Biochemist: This site on a glutaredoxin from Bacillota poses a chemical problem: its exposed aromatic and aliphatic side chains, many on loops, lie among charged and polar groups. A binder has to cover the greasy parts without stranding their polar neighbours.

The target sequence is: MKKITMFYLEECPFCQKAKKAMDELMTENKAYQSLDIEKIEESENVALAENYDYYAVPSLFIGKEKCFECTIQDDFDSIKANFKRVFDEALK

The starting minibinder is: GGGGVVRRGVPPELNARVNAFKEYSERMYDYLKSKGLLTEEREAELEFFIRGLDDKYFKSDDKFDAYRENMENVFEKILNQ

Co-folded model of the target and the binder:
């Protein structure tokens, strides 16, 4: 099982969608509840965040590998699908 | 640039490009809003992305170009709806 690092901002509308999407995924598949997801609020962790190659939140990493970075073109469905894909990768 | 945010560690030319893009995006946002082309949700999303440019420490022109293109694509979709 691989650790997921999630960067977010509390006031980000896409991060709010991601929170809801994660809740739905964990309800739909109990295995996701065992995932080790470190959620890092970017504005409180600027120096740490600078070590990761991303420019939009939410973003998901396994190690230093960027698995998903949200864009303004994403909606709830695309965010949920990408979170599911990364969750499935982390369970391997 | 002199009229905008300074992002330490970002090359001055790239920093100036980000500031110019923020100004352009603000003008485009104001235009789209004045034409009634934005939903409440899209307003919040655009405001968040545009405001967030102040804190975007792009490490290369390529990273900024990708970010810029995503935003411009959204602007174009809204204009063509």
């Amino acid at each position: 099982m691989k650790k997921i690092t999630m960067f977010y901002l509390e006031e980000c509308p896409f991060c709010q969608k991601a929170k809801k999407a994660m809740d739905e995924l964990m309800t739909e598949n109990k295995a996701y509840q065992s995932l080790d997801i470190e959620k890092i609020e970017e504005s409180e962790n600027v120096a740490l965040a600078e070590n990761y190659d991303y420019y939009a939140v939410p973003s998901l990493f396994i190690g230093k590998e960027k698995c998903f970075e949200c864009t303004i073109q994403d909606d709830f469905d695309s965010i949920k699908a990408n979170f599911k894909r990364v969750f499935d990768e982390a369970l391997k | 640039g002199g009229g905008g945010v300074v992002r330490r560690g970002v090359p001055p030319e790239l920093n100036a490009r980000v500031n110019a893009f923020k100004e352009y995006s603000e003008r485009m946002y104001d235009y789209l809003k004045s034409k009634g082309l934005l939903t409440e949700e899209r307003e919040a999303e655009l405001e968040f992305f545009i405001r967030g440019l102040d804190d975007k420490y792009f490490k290369s022109d390529d990273k900024f170009d990708a970010y810029r293109e995503n935003m411009e694509n959204v602007f174009e979709k809204i204009l063509n709806q």

How do they meet?

Structural biologist: Every structure and outcome here is computed, with nothing measured by assay. On binder helix 2, F48 lies against target L9, E11, C12 and P13, F49 covers target F14, T71 and I72, and E41 and E45 pair with target K17. The following binder loop gathers around target Y55, and helix 3 runs from there past target T71, I72 and Q73.

Biochemist: What does E43K+K59W do?

Structural biologist: Predicted affinity is about the same, so the starting design stays. Position 43, on helix 2, has no lasting contact either way. In the loop, W59 gives up the lysine's hydrogen bonds with target E50 and Y55, and binder F58 leaves Y55 too. A new salt bridge from binder K56 to target E42 may help compensate.

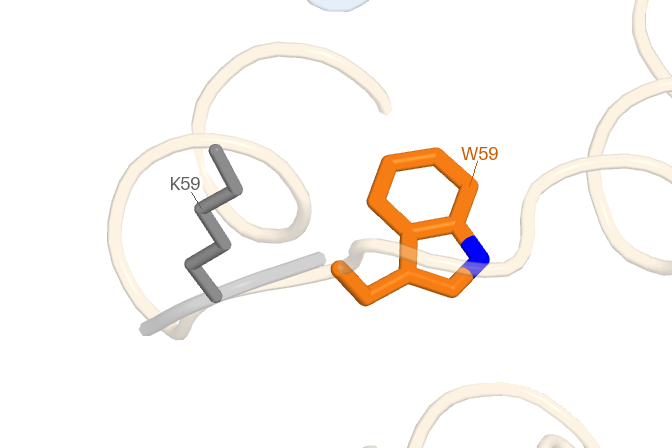
K59W, with the old binder laid onto the new pose, the old side chain gray and the new orange; target residues, blue in close-ups, are too distant to be drawn. Throughout, dashed lines are the polar contacts of just the one model drawn; a bond that most other predictions lack is treated as absent in the text.

Biochemist: And N70P+N73E?

Structural biologist: Predicted affinity is far higher, and this becomes the best design so far. On helix 3, N70 touches target T71 and hydrogen-bonds to target Q73, whereas P70 rests against both. Binder E73 forms a hydrogen bond to target Q73, which the asparagine only grazes. A nonpolar ring beside a good acceptor plausibly suits this partly polar loop, though neither substitution can be credited alone.

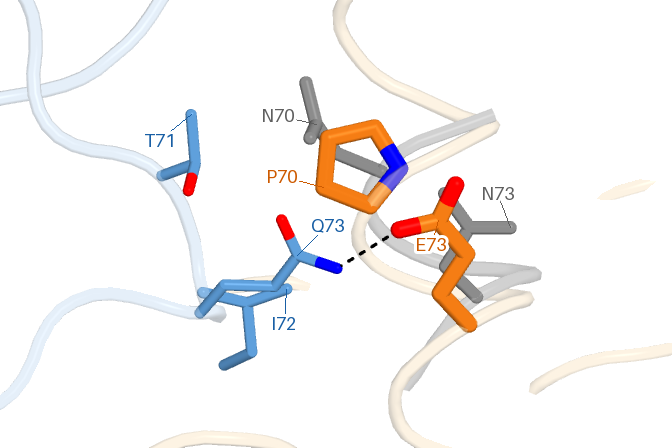
N70P+N73E beside target T71, I72 and Q73.

Biochemist: With both carried forward, how does F58N+P70N fare?

Structural biologist: It is far inferior by the score. Loop residue N58 loses the phenylalanine's contact with target Y55, while N70 trades the proline's packing on target T71 and Q73 for a hydrogen bond to Q73. Nonpolar contact shrinks in separate places, and either loss could matter.

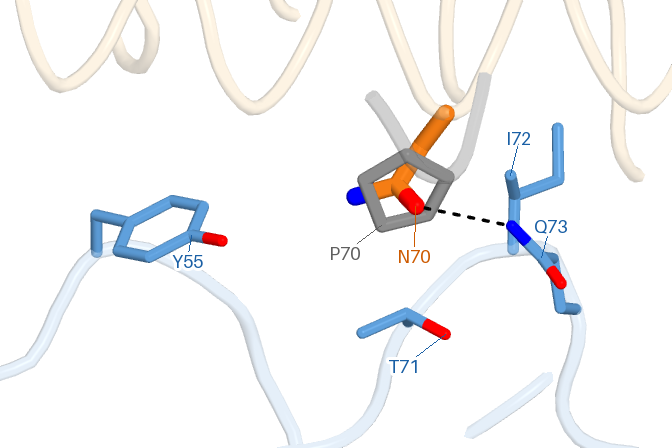
P70N with target Y55, T71, I72 and Q73.

Biochemist: What about E73N+V74N, on helix 3?

Structural biologist: That variant has lower predicted affinity. Binder N73 loses the hydrogen bond to target Q73. V74 lies against target I72 and Q73, but N74 keeps only I72, and an amide is probably a poorer partner for that hydrocarbon side chain.

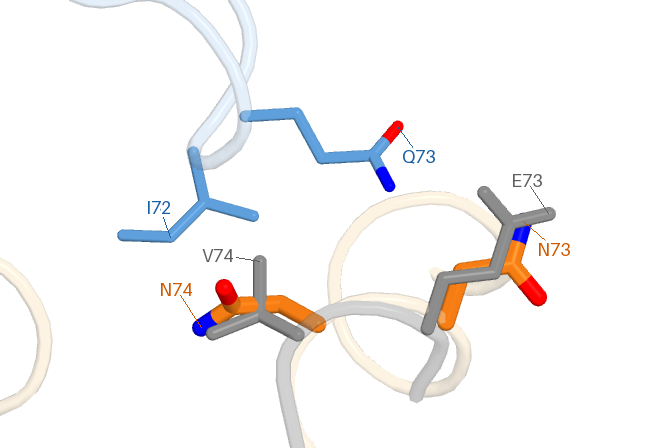
E73N+V74N next to target I72 and Q73.

Biochemist: And the combination Y67V+V74N?

Structural biologist: Predicted affinity is far lower. Y67, on helix 3, covers target Y55 and A56, while valine scarcely reaches Y55. N74 again loses target Q73, and binder F49 comes away from target F14 and T71. The larger drop than in the previous variant suggests that the tyrosine helps seat the binder.

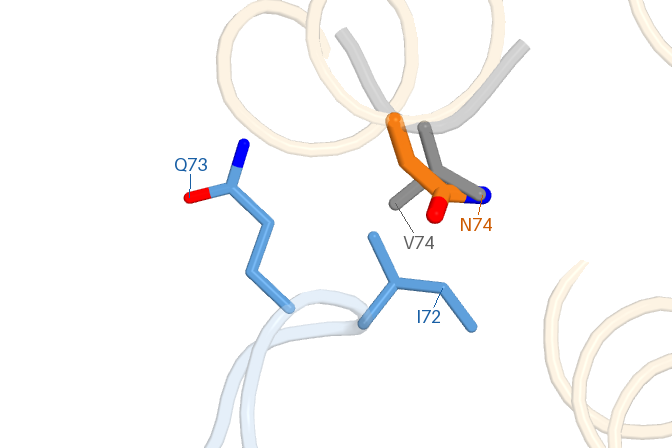
V74N facing target I72 and Q73.

Biochemist: What happens with R42V+E73K?

Structural biologist: The score is essentially level, and neither is kept. On helix 2, V42 drops the arginine's hydrogen bond to the backbone of target I72. K73 leans on target Q73 instead of hydrogen-bonding to it. Both bonds look dispensable here, as does the negative charge at binder position 73.

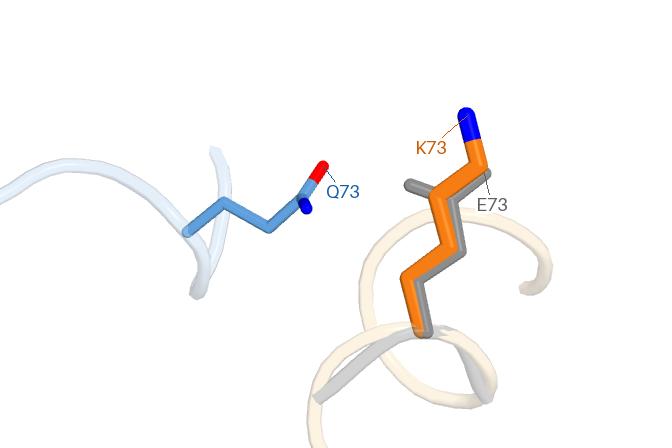
E73K beside target Q73.

Biochemist: How about L32M+S60T?

Structural biologist: Predicted affinity hardly moves, so the best design so far stands. Position 32 is on helix 1 and position 60 in the loop. Neither holds a contact with the target before or after, which fits a neutral result for such conservative substitutions.

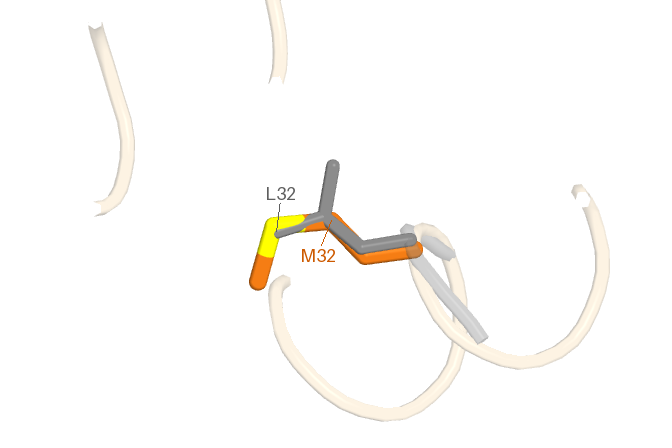
L32M, with no target residue near enough to draw.

Biochemist: What does L46Q+K59M give?

Structural biologist: A far lower predicted affinity. L46, on helix 2, sits against target I72, which glutamine only brushes. M59 loses the backbone hydrogen bond to target Y55, and binder F48 slips off target V57. Since the starting design tolerates losing K59, I suspect the missing hydrophobic contact at 46, but this variant doesn't isolate it.

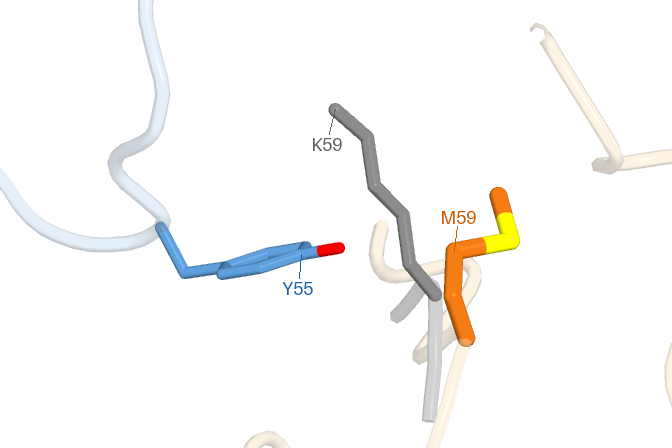
K59M near target Y55.

Biochemist: And K56F+S60T, both in the loop?

Structural biologist: By the score, it is far inferior. K56 hydrogen-bonds to the backbone of target Y55; the phenyl ring cannot, and finds no stable contact. Binder K59 also loses its bond to Y55. T60 stays clear of the target and is harmless alongside L32M, so K56F is the likelier cause.

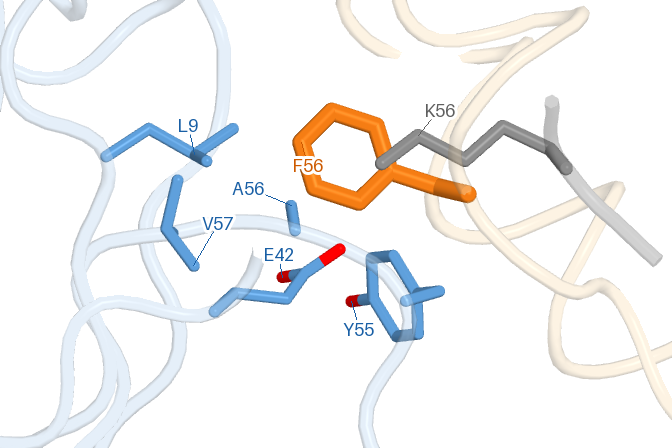
K56F with target L9, E42, Y55, A56 and V57.

Biochemist: Where does F49A+K59W land?

Structural biologist: Lower in predicted affinity. F49 spreads across target F14, A56, T71 and I72, whereas alanine hardly reaches I72. W59 again lacks the bond to target Y55. Binder F48 picks up target F14, but apparently cannot make up for the missing ring.

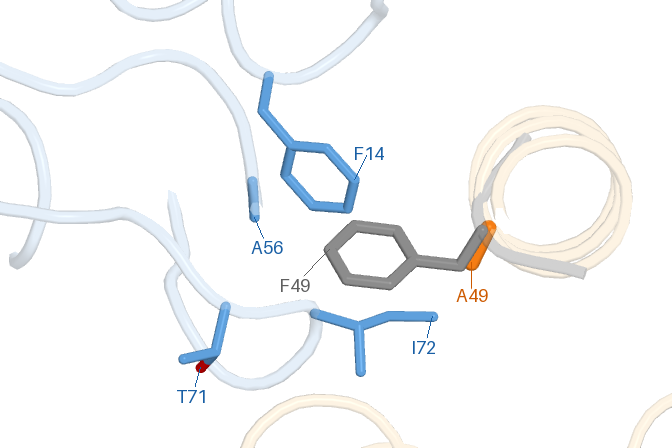
F49A amid target F14, A56, T71 and I72.

Biochemist: What about E41Q+K59W?

Structural biologist: Predicted affinity comes out far lower. On helix 2, neutral Q41 loses the glutamate's salt bridge with target K17, and W59 lets go of target Y55. That suggests the charge pair matters, although K59W is tolerated only in a variant of the starting design and may cost more here.

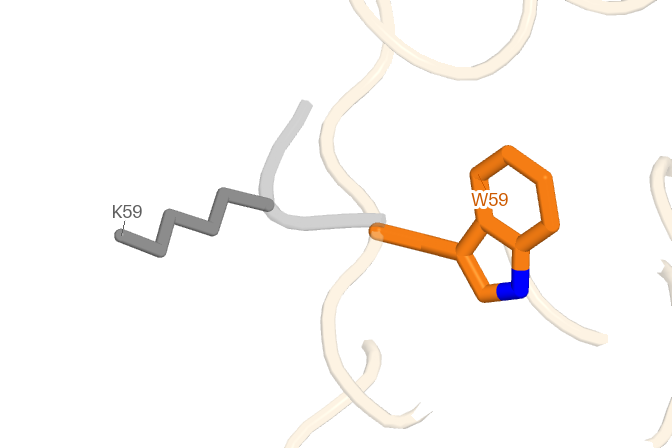
K59W, with the old binder overlaid on the new pose and no target residue close enough to draw.

Biochemist: How does F48Y+P70L compare?

Structural biologist: It is far inferior by the score. Beforehand, F48 nestles among target L9, E11, C12, P13 and V57, and P70 meets target T71 and Q73. The variant cannot be placed reliably on the target, so contacts don't tell us whether the added hydroxyl, the leucine or both are responsible.

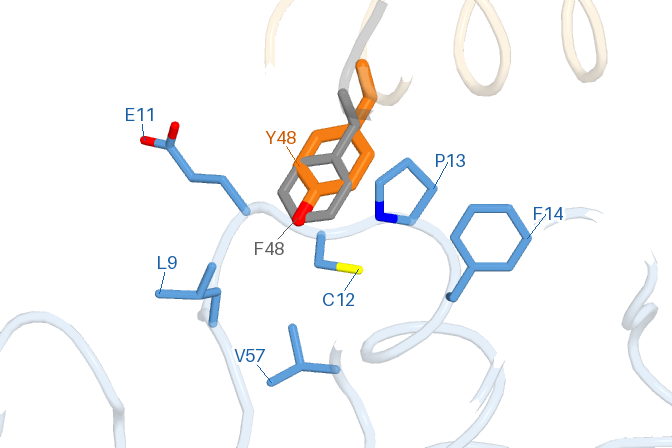
F48Y with target L9, E11, C12, P13, F14 and V57.

Biochemist: And F49G+F58E?

Structural biologist: Predicted affinity is lower. Glycine abandons the patch around target F14 and I72 and may loosen helix 2, while E58 loses the ring's contact with target Y55. The hydrogen bonds from binder K56 and K59 to Y55 disappear too, so the cost could arise in either region.

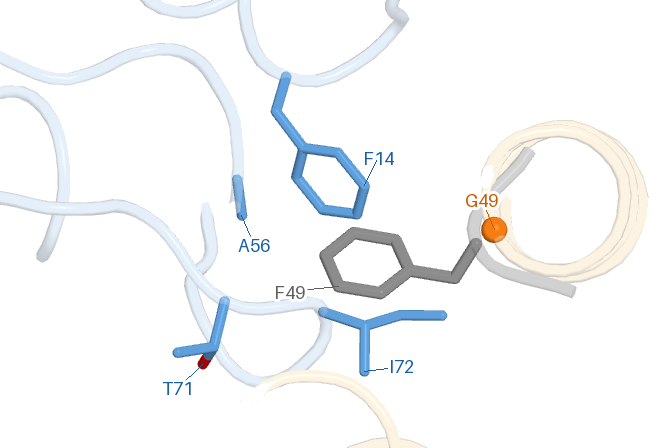
F49G opposite target F14, A56, T71 and I72.

Biochemist: What comes of K63F+M71W, on helix 3?

Structural biologist: This variant scores as far inferior. F63 still touches target Y55 but forfeits the lysine's salt bridge with target D53. W71 contacts target I72 as methionine does, yet binder F48 loses target V57, and F49 loses target F14 and T71. The bulky indole may push helix 2 aside, compounding the lost charge pair.

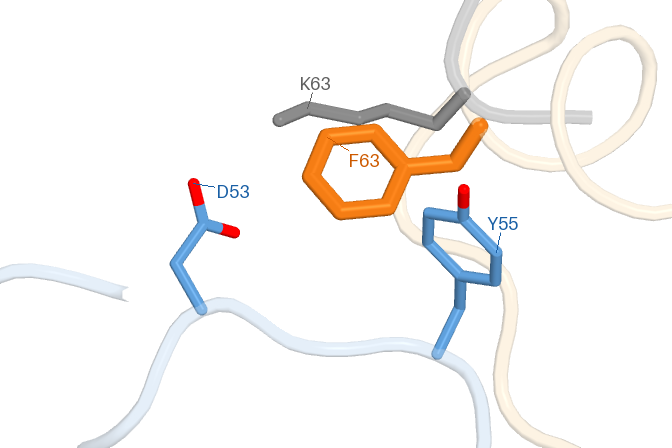
K63F beside target D53 and Y55.

Biochemist: How about R51F+K56I?

Structural biologist: It has lower predicted affinity. R51, on helix 2, only skims target E11, and F51 finds no regular partner. I56 lies against target Y55 but lacks the lysine's hydrogen bond to its backbone, and binder Y67 loses Y55. As with K56F, a nonpolar side chain seems a poor replacement there.

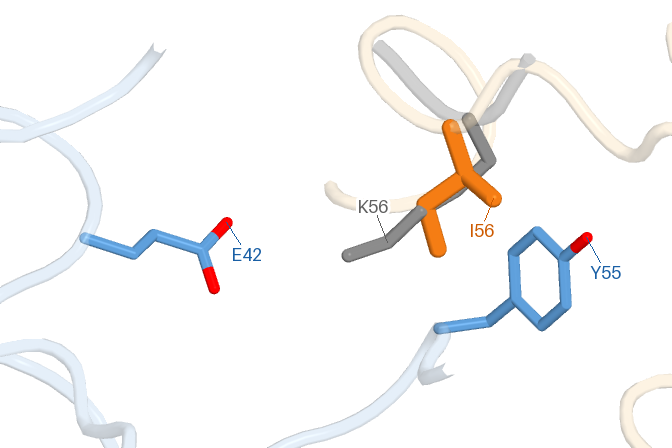
K56I near target E42 and Y55.

Biochemist: What does G52R+Y57P do?

Structural biologist: Predicted affinity is higher, making this the best design so far. G52, on helix 2, has no lasting target contact. R52 forms a salt bridge with target E42, lies against target Y55 and hydrogen-bonds with it, using backbone groups on both sides. In the loop, P57 only grazes Y55, like the tyrosine before it. Binder K56 now bonds to Y55 through its own backbone, while K59 and K63 release that residue. Arginine's reach and charge probably explain the gain, though proline may help shape the loop.

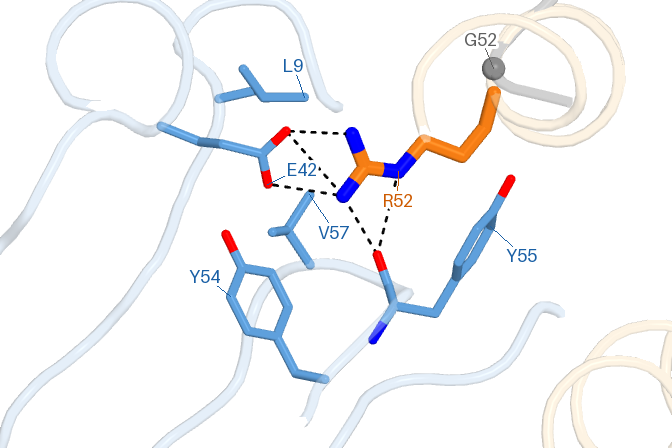
G52R among target L9, E42, Y54, Y55 and V57.

Biochemist: Building on that design, what about P70N+E72L?

Structural biologist: The score is practically unchanged, and neither is retained. N70 keeps target T71 and hydrogen-bonds to target Q73, which also gains a bond from binder K77. Binder position 72, on helix 3, stays out of the interface. Proline at 70 thus seems replaceable here, perhaps because R52 adds an anchor elsewhere.

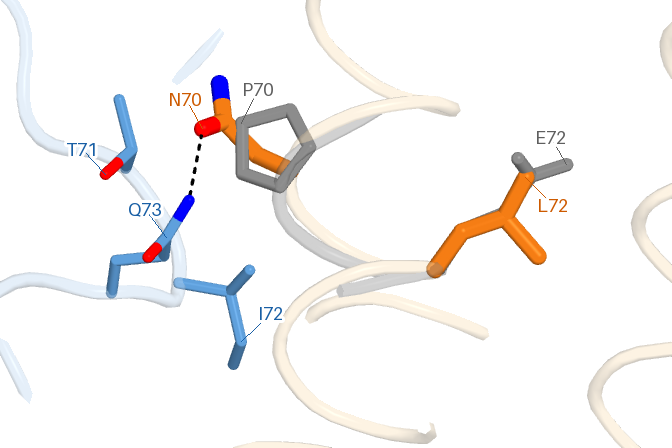
P70N+E72L with target T71, I72 and Q73.

Biochemist: And R27E+E73N?

Structural biologist: Predicted affinity is much the same, so these aren't kept either. Position 27, on helix 1, doesn't engage the target with either charge. Here N73 both hydrogen-bonds to target Q73 and rests against it, so a neutral amide appears able to do the glutamate's job.

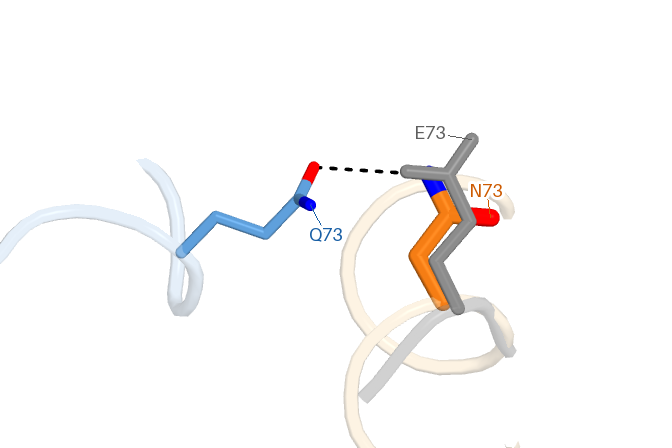
E73N next to target Q73.

Biochemist: Which design is best overall?

Structural biologist: The one carrying G52R+Y57P+N70P+N73E. Its predicted affinity is far higher than the starting design's, and its interface is modelled with confidence.

Its sequence is: GGGGVVRRGVPPELNARVNAFKEYSERMYDYLKSKGLLTEEREAELEFFIRRLDDKPFKSDDKFDAYREPMEEVFEKILNQ

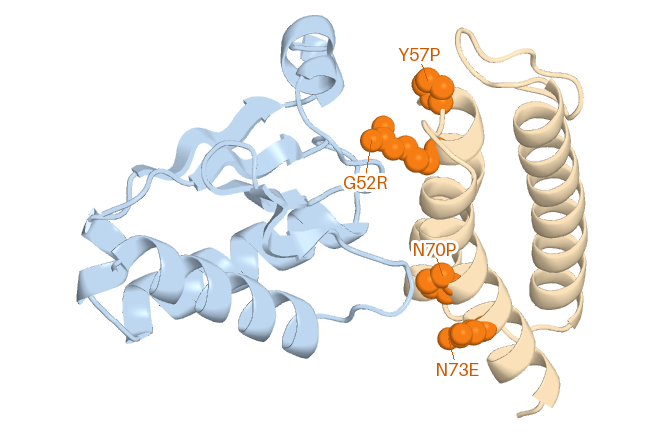
The whole final complex, with the target pale blue, the binder pale orange and side chains that differ from the start as orange spheres.

Biochemist: So what does this target want from a binder?

Structural biologist: The predictions favor a hydrophobic centre with charge pairs around it, though paired substitutions leave individual contributions uncertain. The centre uses phenylalanines at binder positions 48 and 49 over target P13, F14 and their neighbours, with moderately sized nonpolar L46, M71 and V74 around target I72. Target Y55 is best served by aromatic F58 and Y67 together with hydrogen bonds from R52 and K56. At the rim, binder E41 and E45 face target K17, R52 pairs with target E42, and K63 with target D53.

Near target Q73, binder P70 and E73 help greatly as a pair, yet either can revert to asparagine once R52 and P57 are present. The predictions argue against shrinking the aromatics, putting amides at 46 or 74, making 56 hydrophobic, neutralizing 41 or 63, and adding bulk at 71.